Antibody Fv variants against a Hungatella LexA repressor DNA-binding domain-containing protein

Target, a LexA repressor DNA-binding domain-containing protein from Hungatella: MKERHKQIRDYIVQYTIAHGWPPSVREIGEGVGLESTSSVHLHLKQMADAGIIKMVPGQPRCITVPELVIEWKGDQENV

Starting Fv, with its heavy chain (HC) and light chain (LC) each numbered sequentially: VH: EVTLKESGPALVKPTQTLTLTCTFSGFSLSNRGRQLGWIRQPPGKALEWLANILWNDNKYYNPSLKNRLTISKDTSKNQVVLTMTNMDPVDTATYYCARVLNKTYDVWGQGTMVTVSS VL: DIQMTQSPSSLSASVGDRVTITCLASEDIVVMLAWYQQKPGKAPKLLIYAANYRYSGVPSRFSGSGSGTDYTLTISSLQPEDFATYYCQQFKTKEPTFGGGTKVEIK

Folding the sequences together gives this model.
């Protein structure tokens, strides 16, 4: 895994745990020190294609890390 | 203010069953997402996780102790109960209950020392 | 299950020293790591969660860092109240595991 992709993945996890919701693309760029929104989108697309993250293109705060999401989905929701 | 307190016997004979009760206040285990767990620490040794119980009654046990452990809750009494069968001198430890926050243990009881000897 | 290895098992330091404690995970735990402080006869206290966030009320001299399998707790200027045993804990899985502890002693 690329070092930049590890940084982005880790930032998403840390942000989500601290806030209860995922970061925006802009917040990801600020958090990992990328100046260009184009660079952030390119990395996120590469990461999504590789299965490192799940995202809904064009929707804010719809970027998740499967390890974090899978742990919650692994618990049965008995509402 | 969130508080937790462990209660149970200080001395247990080998082969007997240990029952520990955690009584808590300042939160409800019926609220979605709430969890409570048990962790033990033998004298002078590291922490060992035993079990967690969730608001929805899901339960997770340490795999090496799973056949000996039962965790349950009574949300109306704000209590969680841990039962551990077939106690042995190696099970001598301080037993803690603790609240889970974001998968970590943010508030702990003072602990109760349980000695297993003949 | 995920094994957590702490080093050193103990260290001696003076007030004012910079102290560094390491925690190694047997697999990538994706920054899902917490640090605890425990003083003799007392329950552990949460210090750091998600590898680098300080829990409420924790002094700024405590910081966490790391990624993947390698994590570090740093005390930037050791105070008298910081002499304690420190534990890491992974929470990537539903079966949390703790490190063996690092005892920080006065020199």
């Amino acid at each position: 895994m690329k070092e930049r992709h590890k940084q982005i993945r880790d930032y998403i996890v840390q942000y989500t745990i601290a806030h209860g919701w995922p970061p925006s693309v802009r917040e990801i760029g600020e958090g990992v020190g990328l100046e260009s929104t184009s660079s952030v989108h390119l990395h996120l697309k590469q990461m999504a294609d590789a299965g490192i993250i799940k995202m809904v293109p064009g929707q804010p705060r719809c970027i998740t890390v499967p390890e974090l999401v899978i742990e919650w989905k692994g618990d049965q929701e008995n509402v | 203010e969130v508080t937790l307190k462990e209660s149970g016997p200080a001395l247990v004979k080998p082969t007997q069953t240990l029952t520990l009760t955690c009584t808590f206040s300042g939160f409800s285990l019926s609220n979605r997402g709430r969890q409570l767990g048990w962790i033990r620490q033998p004298p002078g040794k590291a922490l060992e996780w035993l079990a967690n119980i969730l608001w929805n009654d899901n339960k997770y046990y340490n795999p090496s102790l799973k056949n000996r452990l039962t965790i349950s809750k009574d949300t109306s009494k704000n209590q969680v109960v841990l039962t551990m069968t077939n106690m042995d001198p190696v099970d001598t430890a301080t037993y803690y209950c603790a609240r889970v926050l974001n998968k970590t243990y943010d508030v702990w009881g003072q602990g109760t020392m349980v000695t297993v000897s003949s | 299950d995920i094994q957590m290895t702490q080093s050193p098992s103990s260290l001696s330091a003076s007030v004012g020293d910079r102290v560094t404690i390491t925690c190694l995970a047997s697999e990538d735990i994706v920054v899902m790591l917490a640090w605890y402080q425990q003083k003799p006869g007392k329950a552990p206290k949460l210090l750091i969660y998600a590898a680098n966030y300080r829990y409420s009320g924790v002094p700024s001299r405590f910081s966490g860092s790391g990624s993947g399998t390698d994590y570090t707790l740093t005390i930037s200027s050791l105070q008298p109240e910081d002499f304690a045993t420190y534990y890491c804990q992974q929470f990537k899985t539903k079966e949390p595991t703790f490190g063996g502890g690092t005892k920080v002693e006065i020199k």

All structures and changes in binding were computed predictions, not measurements.

The first trial, HC N58T/LC T93N, left predicted binding about the same, and the starting design remained the baseline. Neither position, in CDR-H2 and CDR-L3 respectively, made a steady contact with the target before or after these polar exchanges. The pose shifted and brought LC K92 against target E67, with no evident benefit.

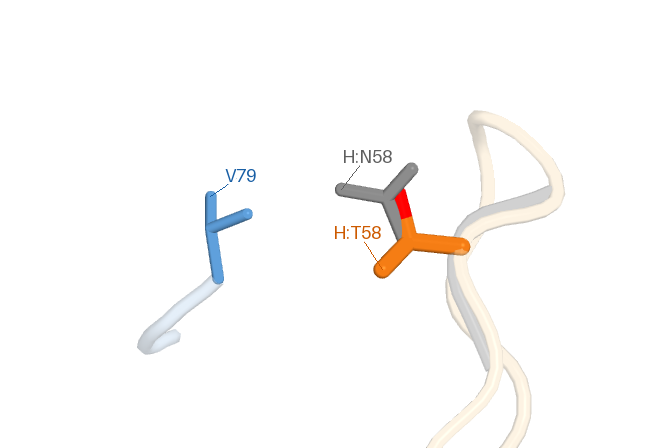
HC N58T and target V79, with the old binder overlaid on the new pose; close-ups show the old side chain in gray, the new in orange and target residues in blue. Only one of the repeated predictions is pictured each time, with dashes for its possible hydrogen bonds; the text counts only contacts that most of the models share.

LC K94Y, in CDR-L3, was predicted to weaken binding greatly. The lysine had no steady partner on the target, yet the tyrosine variant could not be placed with confidence. The contacts did not explain this loss.

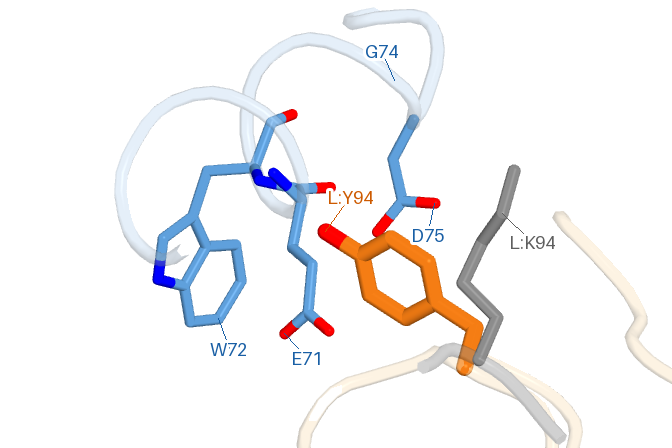
LC K94Y on the earlier pose, with target E71, W72, G74 and D75.

With LC D28Y/K94R, the modelled interaction became much weaker. LC D28 in CDR-L1 had formed a salt bridge with target R9, which a neutral tyrosine cannot supply. No reliable pose emerged, and since LC position 94 had already proved sensitive, either edit could have been responsible.

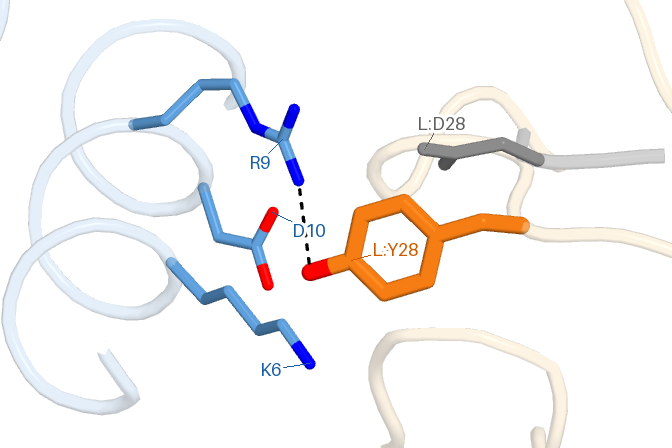
LC D28Y with target K6, R9 and D10.

LC K92N was expected to give a weaker binder. This CDR-L3 lysine had only grazed target E67, and the variant's placement was uncertain. The shorter, neutral asparagine may have given up an attraction to the glutamate, since opposite charges can interact without close packing.

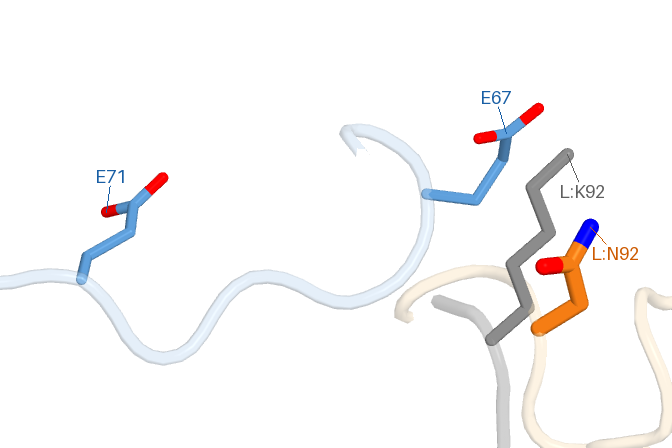
LC K92N with target E67 and E71.

LC Y53K, in CDR-L2, sharply weakened predicted binding. The tyrosine had rested against Q14 and A18 on a target helix, whereas the variant had no dependable pose. A charged side chain was probably a poor partner for the nonpolar methyl group of target A18.

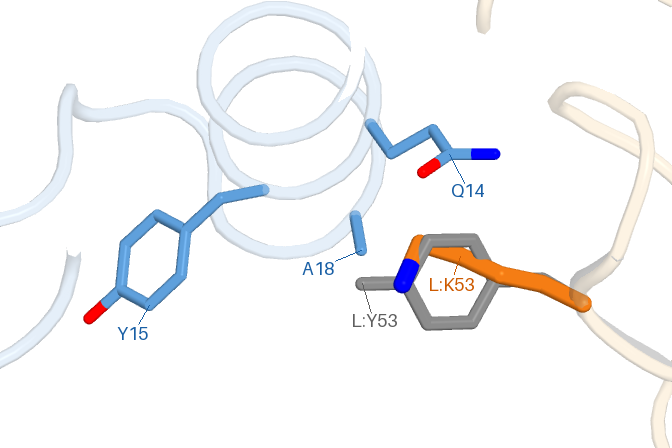
LC Y53K on the earlier pose, with target Q14, Y15 and A18.

HC N102M/LC V30Y was expected to be a far weaker binder. HC N102 in CDR-H3 had lightly touched target I17, while LC V30 in CDR-L1 had sat against target R9 and E67. The variant could not be positioned reliably. A tyrosine ring may have been too large for the valine's space, but its effect could not be separated from that of the methionine.

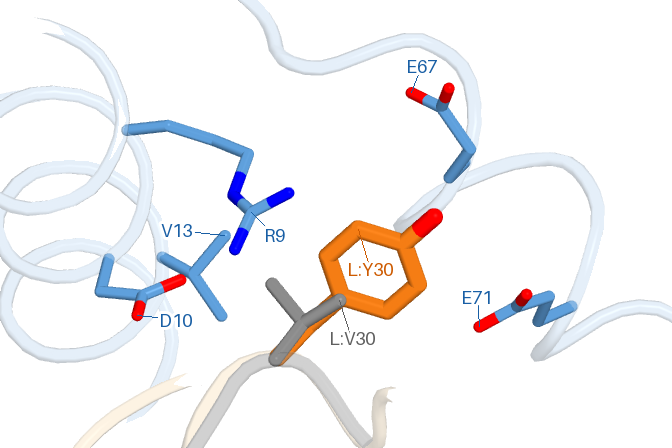
LC V30Y with target R9, D10, V13, E67 and E71.

LC Y53L was predicted to strengthen binding greatly and became the baseline. Leucine kept the contact with target A18 but not Q14, and the pose shifted so that LC K92 lay against target E67. That lysine contact had appeared in the first trial without benefit, so the likelier explanation was a better fit beside target A18. Leucine is smaller than tyrosine and, unlike the lysine tried at the same position, carries no charge.

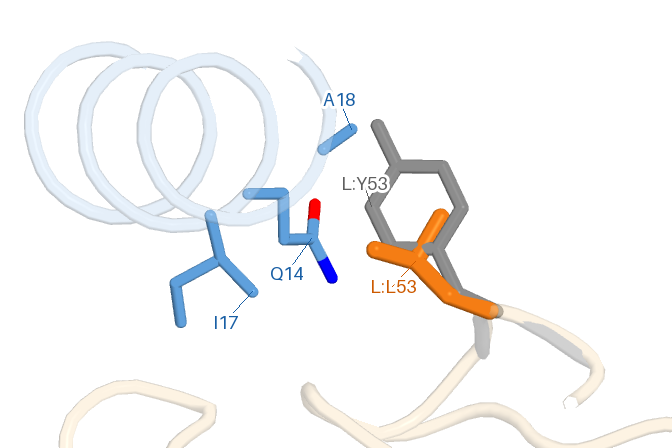
LC Y53L with target Q14, I17 and A18, the old binder overlaid on the new pose.

HC R32Q, in CDR-H1, made little difference to the modelled interaction and was not kept. The arginine had leaned on target W72, whereas glutamine only brushed W72, G74 and D75. In the shifted pose HC W55 met target W72, perhaps making up for the lost packing.

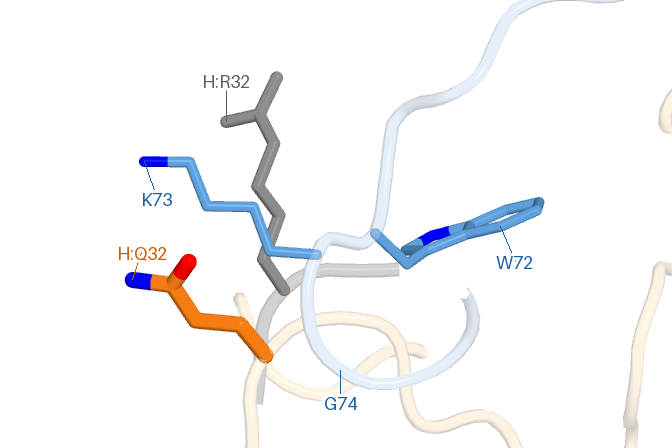
HC R32Q with target W72, K73 and G74.

Predicted binding fell steeply with HC R34Y/LC V30D. HC R34 in CDR-H1 had made a salt bridge with target D75, and LC V30 had contacted target R9 and E67. The variant's pose was unresolved. Losing the salt bridge may have mattered, as may replacing a nonpolar valine with an acid next to a target glutamate.

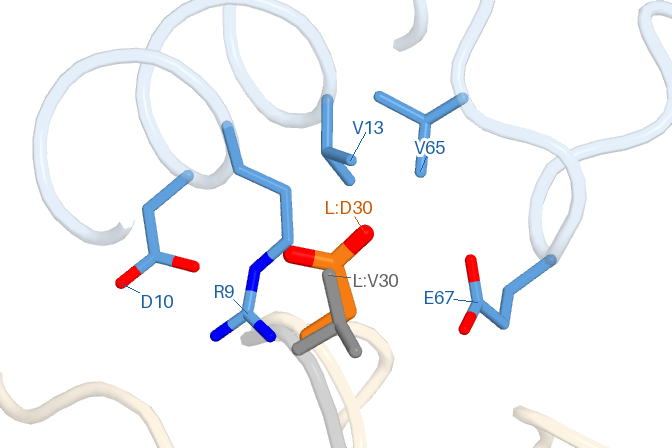
LC V30D on the earlier pose, with target R9, D10, V13, V65 and E67.

HC R32N/LC V31K made the modelled interaction much weaker. HC R32 had contacted target W72, and LC V31 had nestled against target D10, V13 and Q14; neither replacement could be located with confidence. Because HC position 32 had tolerated the similar glutamine, suspicion fell mainly on the long, charged lysine, which probably fitted poorly against the helix despite the nearby aspartate.

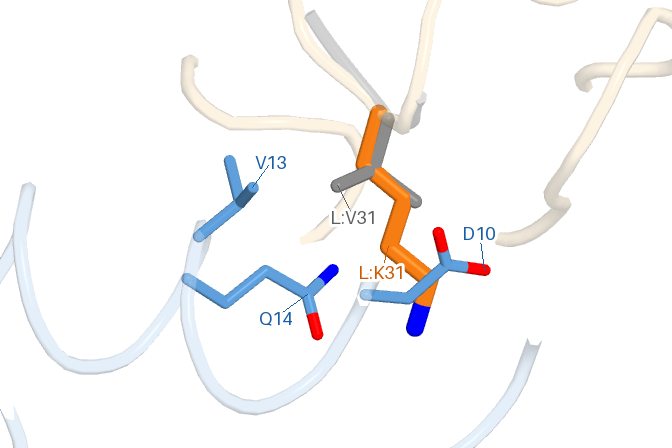
LC V31K on the earlier pose, with target D10, V13 and Q14.

The framework edit LC Y49I left predicted binding essentially unchanged and was not carried forward. Isoleucine lay against target I17 as tyrosine had. LC A50 gained packing with target Q14 and LC L53 with target I17, while HC N102 lost its contact with I17. The aromatic ring thus seemed dispensable when another hydrophobic side chain took its place.

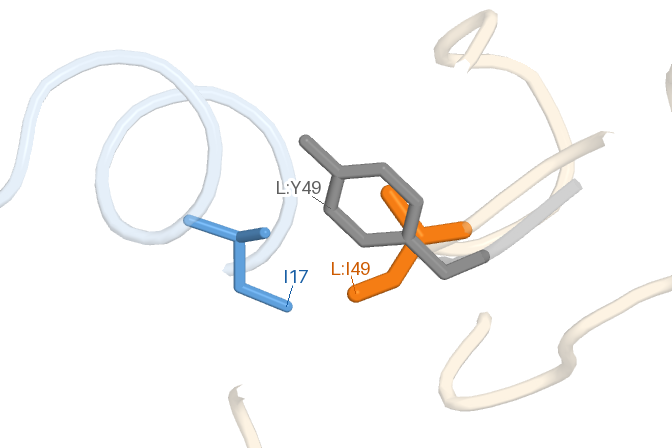
LC Y49I with target I17.

LC A50N/N52K, in CDR-L2, was predicted to weaken binding severely. LC A50 had made a backbone hydrogen bond with target Q14 and sat against I17, and LC N52 had also hydrogen bonded to Q14. No trustworthy pose was obtained. The larger residue at position 50 may have crowded the helix, and the lysine may have broken the second hydrogen bond.

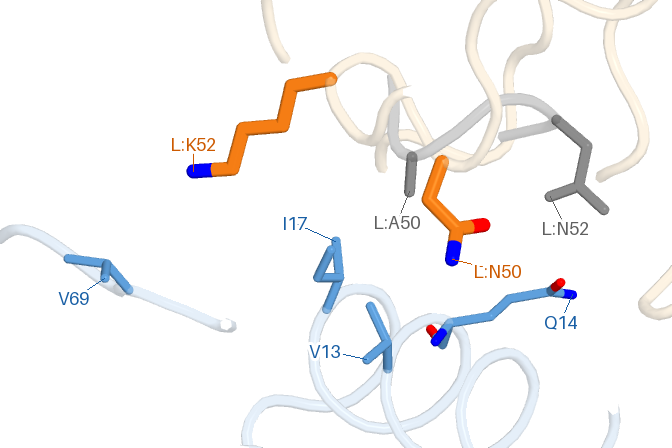
LC A50N/N52K with target V13, Q14, I17 and V69.

HC G33A/R34L, in CDR-H1, was expected to be a stronger binder, and both edits joined LC Y53L in the baseline. The glycine had skimmed target E71 and W72, and the arginine had paired with target D75, but neither new residue held a steady contact. Instead the pose shifted: HC L54 met target E71, HC W55 met target W72, and HC Y60 formed a hydrogen bond with E71. The benefit was therefore probably indirect, and it could not be assigned to either edit alone. The salt bridge appeared expendable, which pointed toward LC V30D as the cause of the earlier loss, though it did not clear HC R34Y.

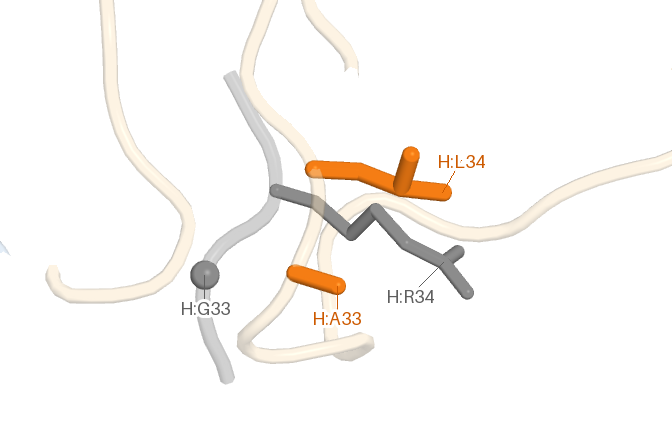
HC G33A/R34L, with the old binder overlaid on the new pose and no target residue near enough to draw.

With LC N52L, the modelled interaction got weaker. Leucine still touched target Q14 but could not reproduce the asparagine's hydrogen bond. Elsewhere, HC A33 gained a contact with target W72 and HC K103 lost one with target L68. The result suggested that the glutamine's amide was better served by a polar partner than by packing alone.

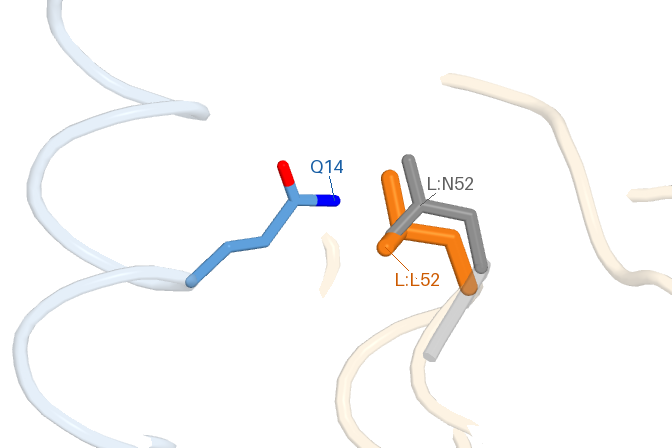
LC N52L with target Q14.

HC W55M/LC V31K was predicted to weaken binding by a wide margin. HC W55 in CDR-H2 had rested on target W72, and LC V31 on target D10, V13 and Q14, while the variant's placement was in doubt. Both variants carrying LC V31K thus fared poorly, consistent with a misfit of lysine there, although loss of the tryptophan could also have contributed.

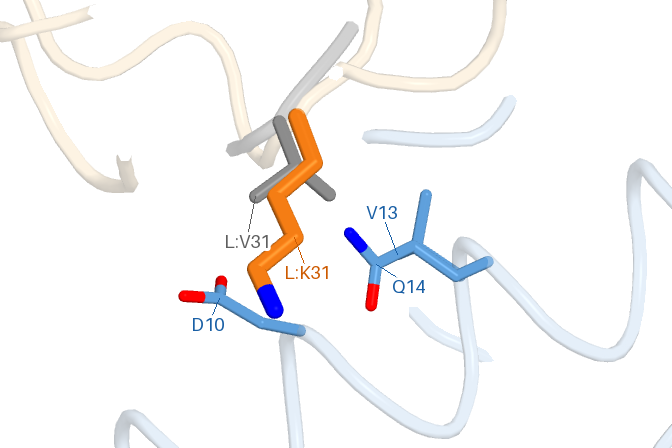
LC V31K on the earlier pose, with target D10, V13 and Q14.

HC N58D/LC M32L strengthened the modelled interaction and became the baseline. HC N58 had by then acquired a hydrogen bond with target E71, whereas the like-charged aspartate had no steady partner. In CDR-L1, leucine kept the methionine's contacts with target V13 and E67 but not L68. The pose shifted, separating HC L54 and Y60 from target E71 and HC K103 from target L68. These losses did not explain the improvement. The less flexible leucine may have suited the site, but neither edit was tested alone.

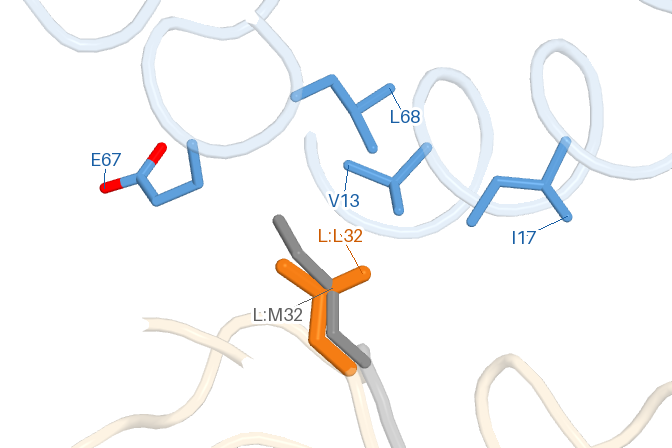
LC M32L with target V13, I17, E67 and L68.

LC N52L/L53V was expected to give a weaker binder. LC position 52 again traded its hydrogen bond with target Q14 for packing. LC L53 had covered target I17 and A18, but the shorter valine scarcely reached A18, and a hydrogen bond from framework LC S67 to target D10 also disappeared. Since LC N52L alone had been unfavorable, any added cost of the valine remained uncertain.

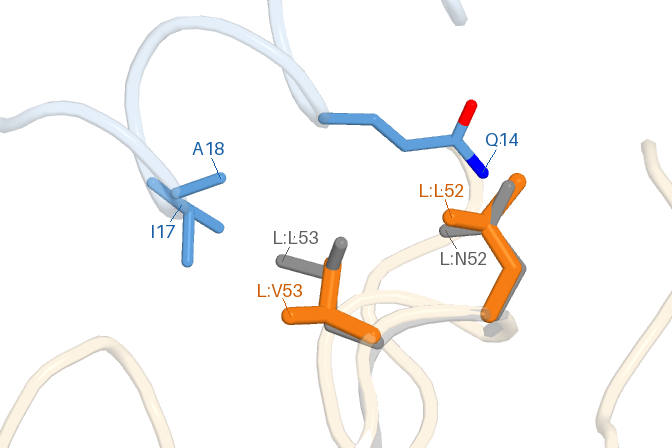
LC N52L/L53V with target Q14, I17 and A18.

Predicted binding was far weaker with LC L32Y/K94I. LC L32 had fitted against target V13 and E67, and LC K94 had made only a glancing contact with target I70. The variant yielded no reliable pose. Tyrosine may have been too bulky at position 32, but every variant that replaced LC K94 had fared badly, so either edit could account for the result.

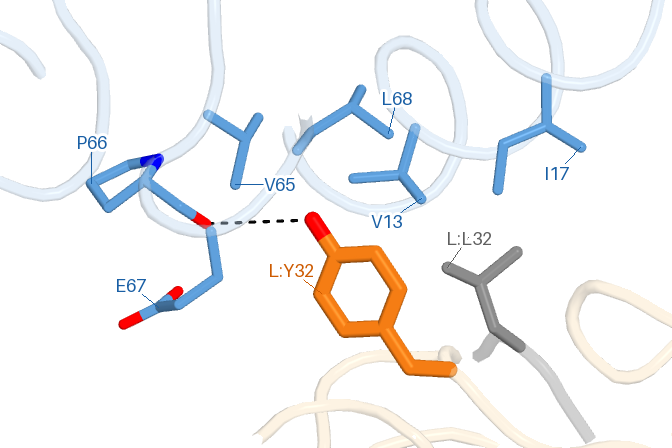
LC L32Y with target V13, I17, V65, P66, E67 and L68.

The best design overall combined HC G33A/R34L/N58D with LC M32L/Y53L. It was predicted to bind far more strongly than the starting Fv, and its interface was modelled with confidence.

Final Fv: VH: EVTLKESGPALVKPTQTLTLTCTFSGFSLSNRALQLGWIRQPPGKALEWLANILWNDDKYYNPSLKNRLTISKDTSKNQVVLTMTNMDPVDTATYYCARVLNKTYDVWGQGTMVTVSS VL: DIQMTQSPSSLSASVGDRVTITCLASEDIVVLLAWYQQKPGKAPKLLIYAANLRYSGVPSRFSGSGSGTDYTLTISSLQPEDFATYYCQQFKTKEPTFGGGTKVEIK

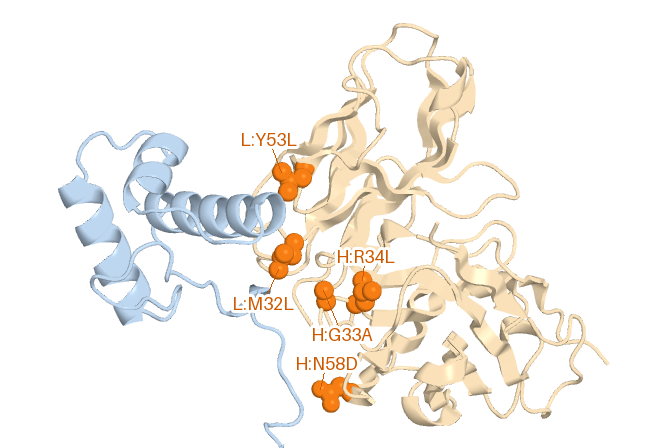
The final complex, with the target in pale blue, the binder in pale orange and side chains that differ from the start as orange spheres.

Overall, the predictions favored an interface carried by the LC, lying along the target helix from R9 to A18 and reaching target E67. They favored modest nonpolar side chains at its center: LC V30 against target R9 and E67, LC V31 and L32 around target V13, LC A50 against target I17 and, most clearly, LC L53 against target I17 and A18. LC position 49 accepted tyrosine or isoleucine. Around these, the preferred designs kept complementary polar partners, with LC D28 for target R9, LC N52 for target Q14, LC S67 for target D10 and LC K92 for target E67. HC N102 added packing with target I17 and HC K103 a hydrogen bond to the backbone of target E67, whereas HC contacts with target E71 and D75 could be given up. The predictions disfavored lysine at LC 53, leucine at LC 52 and asparagine at LC 92, and they favored retaining LC K94 for reasons the contacts did not reveal. Paired edits suggested, less certainly, avoiding bulky or charged side chains at LC 30 to 32 and enlargement at LC 50.